# Substitutions in a nanobody against a Cytophagia nucleotidyltransferase domain-containing protein

The target was a nucleotidyltransferase domain-containing protein from Cytophagia.

Target sequence: MIYKMVHRNTIFKQVRNVVHSFDPQARIILFGSRARGDHRQDSDWDFMVLTEKEFDWKQESDFRNKVYYDIELKTDAVIYATIENQKNWEIYKNADPFYINIAKEGVEI

Starting nanobody, numbered sequentially rather than by an antibody scheme: QVQLVESGGGLVQAEGSLRLSCLVSGDVPNMRNVGWYRQAPGKQREFVARINSEDDIYYADSVRGRFTISKDNSKKTLYLQMGSLQPEDTAVYYCRLDGTFAYWGQGTQVTVSS

A model of the two together, with the target as the first chain:
Amino acid sequence: MIYKMVHRNTIFKQVRNVVHSFDPQARIILFGSRARGDHRQDSDWDFMVLTEKEFDWKQESDFRNKVYYDIELKTDAVIYATIENQKNWEIYKNADPFYINIAKEGVEI
Amino acid sequence: QVQLVESGGGLVQAEGSLRLSCLVSGDVPNMRNVGWYRQAPGKQREFVARINSEDDIYYADSVRGRFTISKDNSKKTLYLQMGSLQPEDTAVYYCRLDGTFAYWGQGTQVTVSS
């Protein structure tokens, strides 16, 4: 219990650090098995990142690299972070099962 | 950079079949969350089918039982097998990969004549 809480909080802190270095106002939602609580110890960490900023190819690459070097290499966690525009989120959260499930069971961090 | 290219669209008679393909190329580690969307003239783009990161498969109610989504990770290809096609299935079909960003193809036209 203590080990899992410390590890979870460490991942959240590092994900916030990386995400907010690109957009301090971005919202971050944990989803998937770790949000539902039916994960295994080696399960992926799935995050939806909601932002109003537009990112180009270089910024996308920089984000993926920062997740890898700042989080994955240091923690052995596998992090999947999907960046979505806030406007698209408002449309799809009522229409696409992927977004509906995140809206229903996700945990904002 | 990630590129998605759809193919397999065309003109088909009602009740006919088509198979769409979507080739994913570029720097993408895997195809763990992929789907098909479509847009008819004058309408918003709508969800058709998805294979999510846990390999669960979802369909829009309008296509359930007629369409089948599948993927081949070794070929980096997503498929949509469309059967029992009707005129209301006429649309531009787009594949989508949900990586760090949502990546979209350019679309392939499907036209179903009555």

All structures and binding effects were computed, not measured, and may be mistaken.

## R96K+D98N

Both substitutions lay in the binder's CDR3 loop. Arg96 formed a salt bridge with target Glu84, and both hydrogen-bonded to and rested against target Tyr99. Asp98 only grazed target Thr82, Phe98 and Tyr99.

According to the structural model, R96K+D98N decreased binding, and the starting design remained the parent sequence. The mutant could not be placed reliably on the target. Lysine kept the charge but may have lacked arginine's reach and hydrogen-bonding geometry, although D98N could also have contributed.

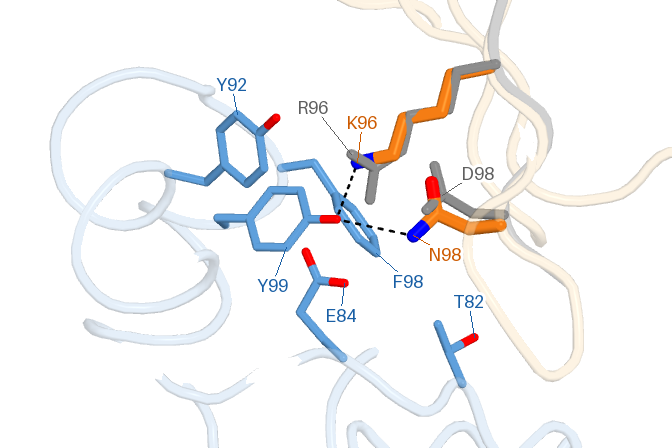
R96K+D98N, with old side chains in gray, new ones in orange, and target Thr82, Glu84, Tyr92, Phe98 and Tyr99 in blue. In every panel, a dashed line is a polar contact in that particular model; the text goes by what most predictions agree on, which may be fewer bonds.

## R32K+S53A

Arg32 in CDR1 made salt bridges with target Asp44 and Asp46 and lay against target Tyr80. Ser53 in CDR2 just brushed the same Asp46.

The mutant's predicted grip on the target was looser than before, and no dependable binding mode emerged. Arginine's broad guanidinium group may have spanned the neighboring carboxylates better than lysine could, but that substitution was not tested alone.

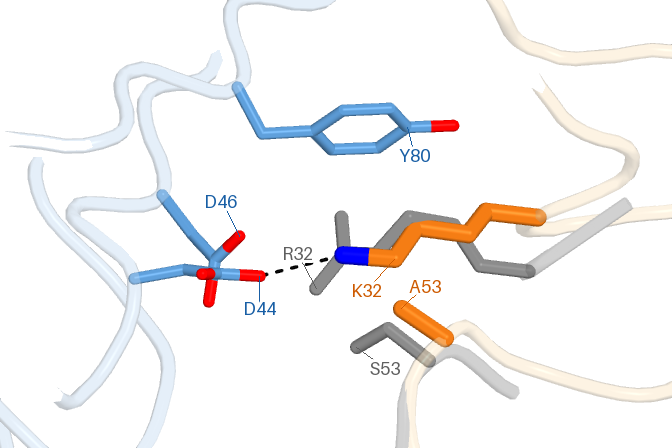
R32K+S53A beside target Asp44, Asp46 and Tyr80.

## E54D+T100A

Glu54 in CDR2 formed a salt bridge with target Arg36. Thr100 in CDR3 nestled among target Glu60, Phe63, Arg64 and Ile83, sharing a backbone hydrogen bond with the last.

Computed binding strength seemed far lower than for the parent sequence, and the new contacts were uncertain. Both side chains became shorter, which could have strained the salt bridge and left a gap in the packing.

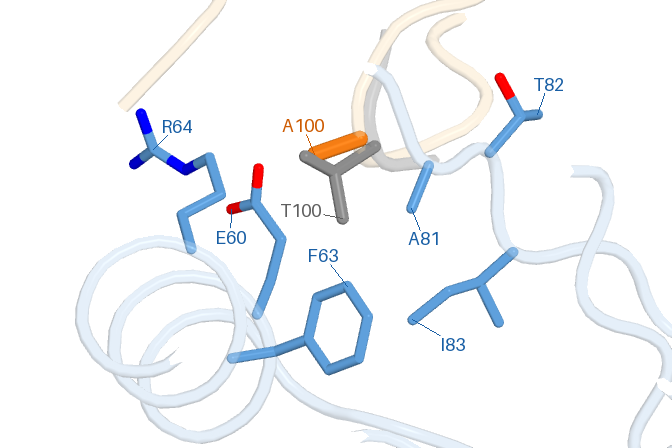
T100A, laid onto the parent's pose, with target Glu60, Phe63, Arg64 and Ile83.

## V34M+G99A

Val34 in CDR1 had no lasting contact with the target, while the backbone of Gly99 in CDR3 hydrogen-bonded to target Thr82.

This mutant was predicted to bind more tightly, and it became the parent sequence. Met34 also made no steady contact, and Ala99 kept the backbone bond. Binder Pro29 now leaned on target Arg64, and binder Tyr37 on target Tyr92. However, binder Arg96 lost its packing against target Tyr99, and binder Asp98 sat near the like-charged target Glu84. The substituted residues' own contacts did not explain the gain; a stiffer loop or a better-filled nanobody core might have.

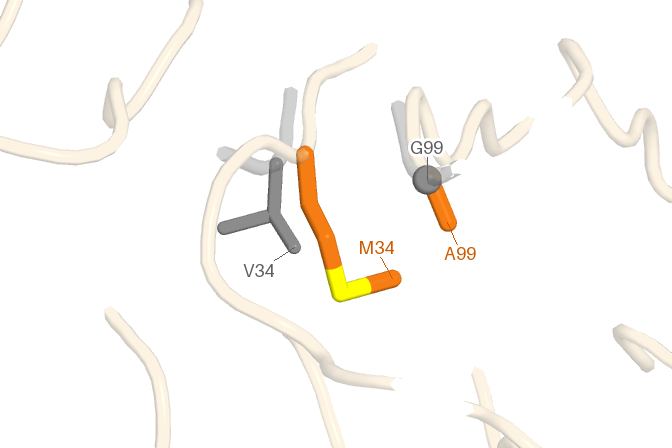
V34M+G99A, with no target residue near enough to be drawn.

## R50Y+R96Y

Arg50 in CDR2 formed a salt bridge with target Asp96 and lay against target Phe98. Arg96 in CDR3 paired with target Glu84, hydrogen-bonded to target Tyr92 and Tyr99, and rested on that Tyr92.

R50Y+R96Y amounted to a large downgrade in predicted binding, with no trustworthy pose. Tyrosine could replace neither positive charge, so lost pairing with the target's acids was a likely cause.

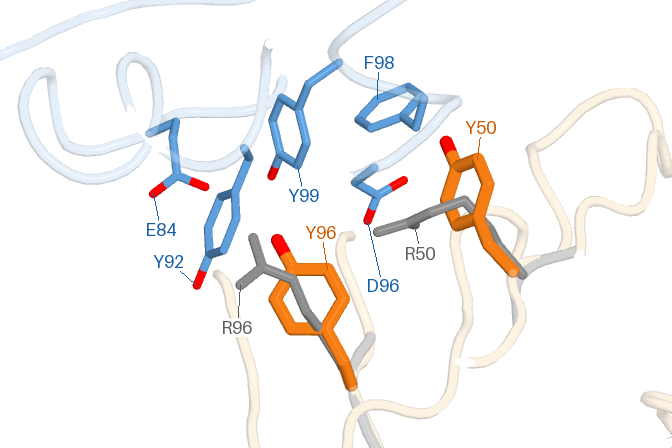
R50Y+R96Y, laid onto the parent's pose, with target Glu84, Tyr92, Asp96, Phe98 and Tyr99.

## D27I+P29L+A99P

In CDR1, Asp27 skimmed target Arg64 and Pro29 pressed against it. Ala99 in CDR3 held the backbone hydrogen bond to target Thr82.

In the structural model, these substitutions sharply decreased binding and left the complex unresolved. Proline, with its constrained backbone and missing amide hydrogen, may have disrupted CDR3, although the CDR1 changes could have mattered too.

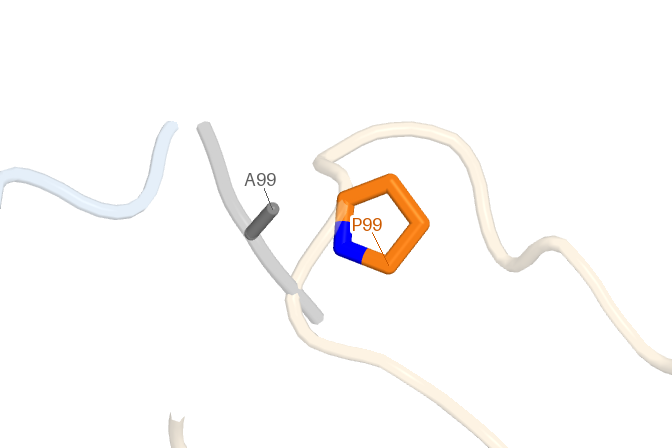
A99P, with no target residue within drawing range.

## P29E+T100P

Pro29 in CDR1 touched target Arg64. Thr100 in CDR3 contacted target Glu60, Phe63, Arg64 and Ile83, including the backbone bond to Ile83.

The modelled grip was looser than the parent's. Pro100 preserved threonine's contacts, but Glu29 found no stable partner. Binder Asn33, Ser53 and Glu54 gained hydrogen bonds to target Thr82, Asp46 and the Ser33 backbone, respectively. Meanwhile, binder Arg32 lost its salt bridge to target Asp46, and binder Asn33 and Tyr37 lost their packing against target Phe98 and Tyr92. The new hydrogen bonds apparently did not repay these losses.

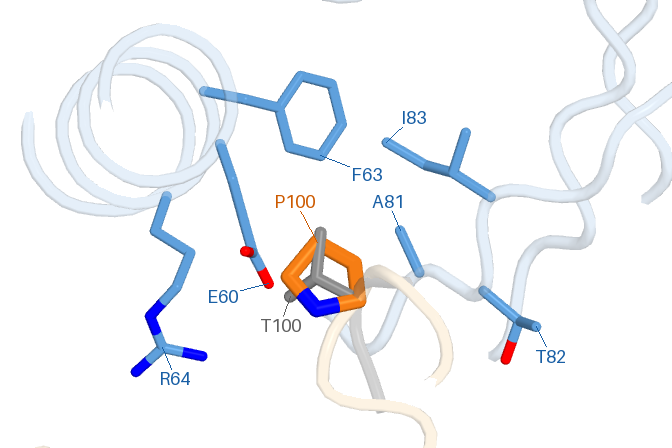
T100P among target Glu60, Phe63, Arg64 and Ile83.

## D98Y+Y103H

In CDR3, Asp98 hydrogen-bonded to target Tyr99 while sitting near the negative charge of target Glu84. Tyr103, in the same loop, hydrogen-bonded to target Glu60.

Predicted binding strength appeared far below that of the parent sequence, and no reliable placement was found. Any relief of charge repulsion may have been outweighed by a poor fit for tyrosine, or by the shorter histidine failing to reach its partner.

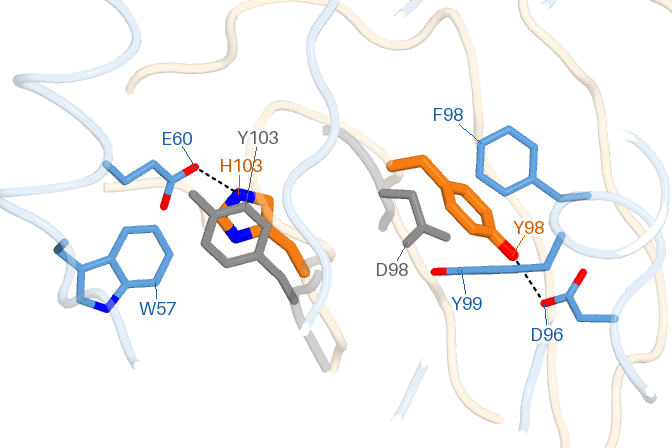
D98Y+Y103H with target Trp57, Glu60, Asp96, Phe98 and Tyr99.

## D98F+T100K

Binder Asp98 again started out bonded to target Tyr99 and close to target Glu84. Its CDR3 neighbor Thr100 lay against target Glu60, Phe63, Arg64 and Ile83.

This mutant was computed to bind more tightly and became the parent sequence. The pose shifted, and binder Phe98 settled against target Thr82, Phe98 and Tyr99. Lys100 formed a salt bridge with target Glu72, hydrogen-bonded to the backbone of target Ile79, lay along target Tyr80 and paired backbones with target Ala81.

The binder's framework also gained contacts: Gln44 with target Ile91, Phe47 with target Ala95, and a backbone hydrogen bond from Arg45 to target Tyr92. Binder Pro29 left target Arg64, and binder Arg32 lost its salt bridges in this model. An aromatic ring probably suited the target's aromatic patch better than an acid did, and lysine found an opposite charge, but their contributions could not be separated.

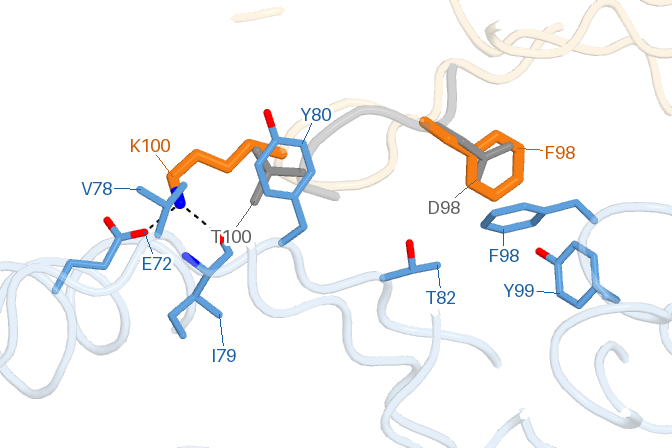
D98F+T100K, with the old binder laid onto the new pose, near target Glu72, Ile79, Tyr80, Thr82, Phe98 and Tyr99.

## R50Y+F98Y+F101Y

Arg50 in CDR2 paired with target Asp96 and touched target Phe98. In CDR3, Phe98 met target Thr82, Phe98 and Tyr99, while Phe101 now rested on target Phe63, Arg64, Val67 and Ala81.

The combination was a major downgrade to modelled binding and gave no credible complex. Possible causes were the lost charge at position 50 and the cost of burying new hydroxyl groups against largely nonpolar surfaces.

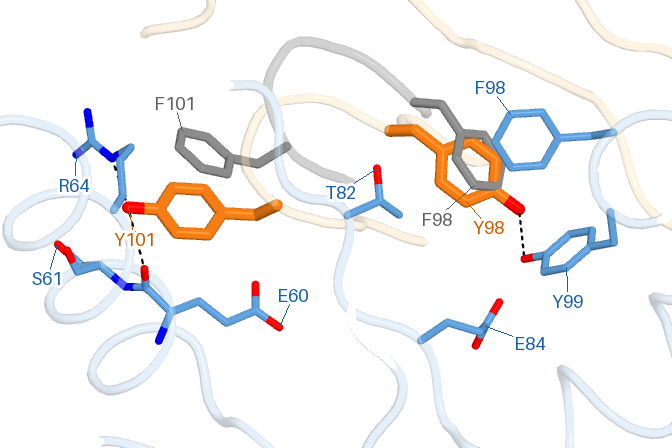
F98Y+F101Y with target Glu60, Arg64, Thr82, Glu84, Phe98 and Tyr99.

## M31V+D56N+F101W

Neither Met31 in CDR1 nor Asp56 in CDR2 engaged the target consistently. Phe101 in CDR3 covered target Phe63, Arg64, Val67 and Ala81.

According to the model, the substitutions increased binding, and all three passed into the parent sequence. Trp101 touched the same residues, Val31 and Asn56 remained without steady partners, and binder Arg96 lost a hydrogen bond to the backbone of target Ile83. The larger indole ring plausibly filled the space between the target's helix and strand more fully, though indirect effects of the other substitutions remained possible.

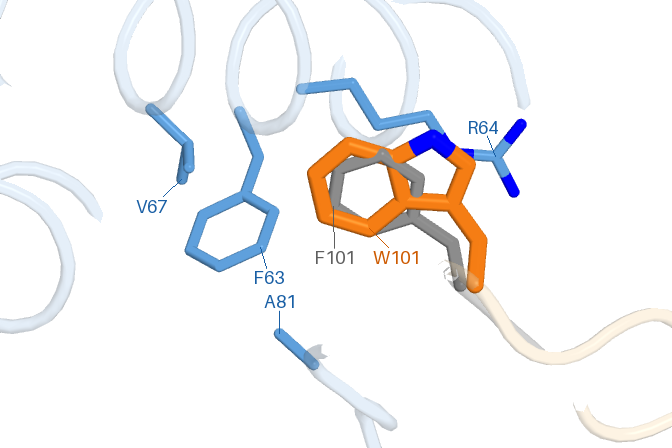
F101W against target Phe63, Arg64, Val67 and Ala81.

## F98R+K100L

In CDR3, Phe98 lay on target Thr82, Phe98 and Tyr99. Lys100 paired with target Glu72 and ran along the target strand from Ile79 to Ala81.

The predicted grip was much looser than before, with no well-defined pose. The substitutions put a charge on an aromatic patch and removed one from a salt bridge, so both may have been mismatched.

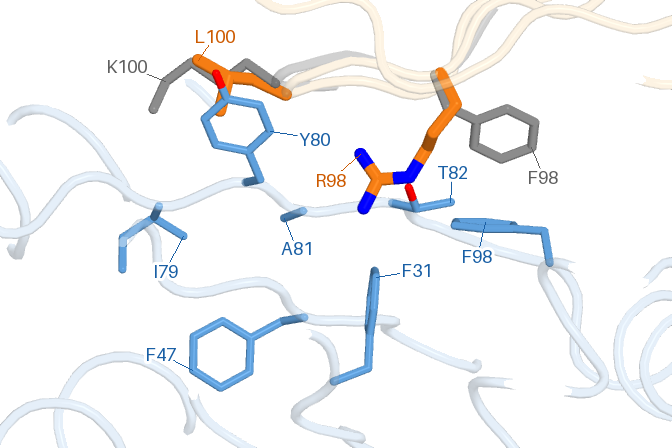
F98R+K100L, laid onto the parent's pose, with target Ile79, Tyr80, Ala81, Thr82 and Phe98.

## R32P+F98Y+A99G

In this parent, Arg32 in CDR1 once more bridged target Asp44 and Asp46 and leaned on target Tyr80. In CDR3, Phe98 contacted target Thr82, Phe98 and Tyr99, and Ala99 scarcely reached target Tyr80.

Binding strength seemed far lower in the prediction, and contacts could not be assigned. Loss of the salt bridges, an added hydroxyl or a more flexible CDR3 could each have contributed.

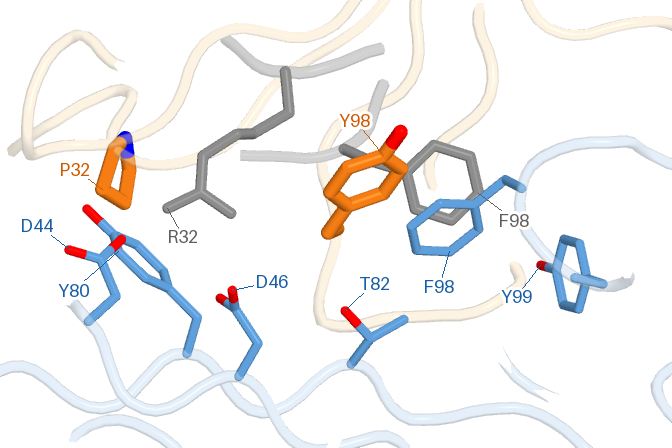
R32P+F98Y with target Asp44, Asp46, Tyr80, Thr82, Phe98 and Tyr99.

## Y58N+A102S

Tyr58 in CDR2 rested on target Pro97, and Ala102 in CDR3 on target Thr82.

The mutant was predicted to bind about as tightly as the parent sequence, which was retained. Asn58 and Ser102 kept the same partners, suggesting that these contacts tolerated some change in size and polarity.

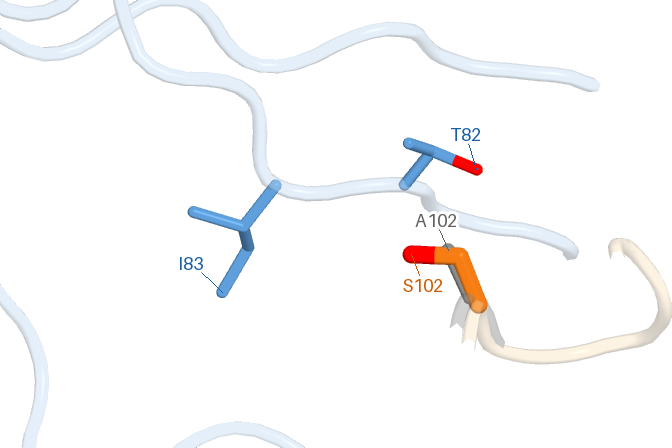
A102S beside target Thr82 and Ile83.

## R50H+W101E

Arg50 in CDR2 engaged target Asp96 and Phe98, while Trp101 in CDR3 lay across target Phe63, Arg64, Val67 and Ala81.

R50H+W101E was a steep downgrade to computed binding and left the binder's position uncertain. Histidine, shorter and mostly neutral, probably could not sustain the salt bridge. Glutamate offered little to a mainly hydrophobic surface, despite the nearby target Arg64.

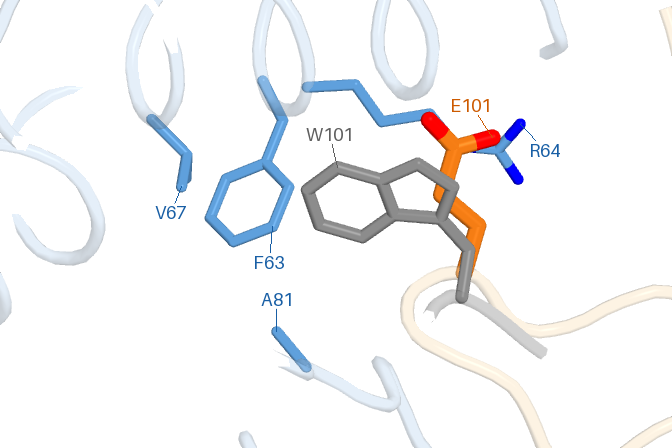
W101E, laid onto the parent's pose, with target Phe63, Arg64, Val67 and Ala81.

## R32A+Y58F+K100L

Arg32 in CDR1 contacted target Asp44, Asp46 and Tyr80, and Tyr58 in CDR2 touched target Pro97. Lys100 in CDR3 engaged target Glu72 and the strand from Ile79 to Ala81.

The structural model indicated greatly decreased binding and offered no dependable arrangement. Removing the positive charges seemed a likelier cause than Y58F, since position 58 had accepted a more drastic change.

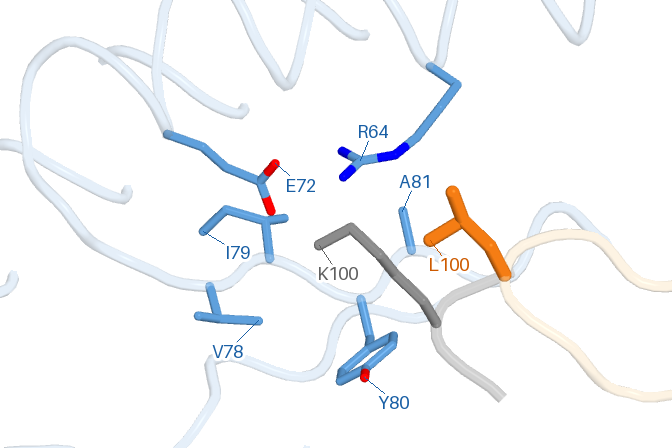
K100L with target Arg64, Glu72, Ile79, Tyr80 and Ala81.

## R32W+N33D

In CDR1, Arg32 paired with target Asp44 and Asp46 and lay against target Tyr80, while Asn33 made only glancing contact with target Phe98.

The mutant's expected grip was far looser than the parent's, and its pose was unreliable. Removing a positive charge and adding a negative one probably made CDR1 a poor match for the target's aspartates.

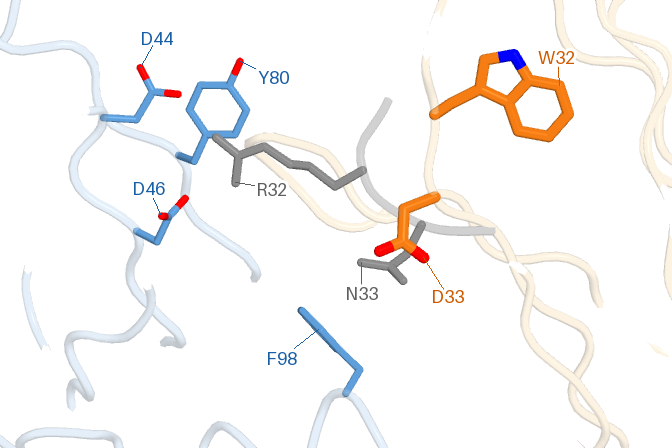
R32W+N33D, laid onto the parent's pose, with target Asp44, Asp46, Tyr80 and Phe98.

## The final design and what the predictions favored

The best design carried M31V+V34M+D56N+D98F+G99A+T100K+F101W. It was predicted to bind far better than the starting nanobody, with a confidently modelled interface.

Final sequence: QVQLVESGGGLVQAEGSLRLSCLVSGDVPNVRNMGWYRQAPGKQREFVARINSEDNIYYADSVRGRFTISKDNSKKTLYLQMGSLQPEDTAVYYCRLFAKWAYWGQGTQVTVSS

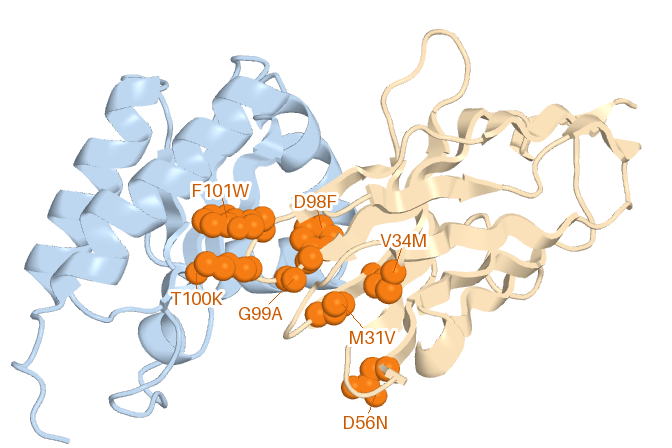
The whole final complex, with the target in pale blue, the binder in pale orange and side chains that differ from the start as orange spheres.

The predictions favored long, positive side chains facing the target's acids: binder Arg32 at target Asp44 and Asp46, Arg50 at target Asp96, Arg96 at target Glu84, and Lys100 at target Glu72. Every mutant that replaced one of these fared worse, even when lysine stood in for arginine. Because substitutions always came in groups, each position's role remained an inference.

They also favored hydrophobic aromatic rings in CDR3, with binder Phe98 on target Thr82, Phe98 and Tyr99, and binder Trp101 on target Phe63, Arg64, Val67 and Ala81. Between the rings, the preferred loop had alanine at position 99 and a backbone bond from position 100 to the target's strand. Framework Tyr37, Gln44, Arg45 and Phe47 extended the interface, whereas binder positions 58 and 102 appeared more forgiving.

The predictions argued against removing the binder's paired positive charges, placing a charge at position 98 or an acid at 33 or 101, and introducing proline at 32, 99 or 100. Even tyrosine at position 98, only a hydroxyl away from phenylalanine, appeared solely in mutants predicted to bind far more weakly.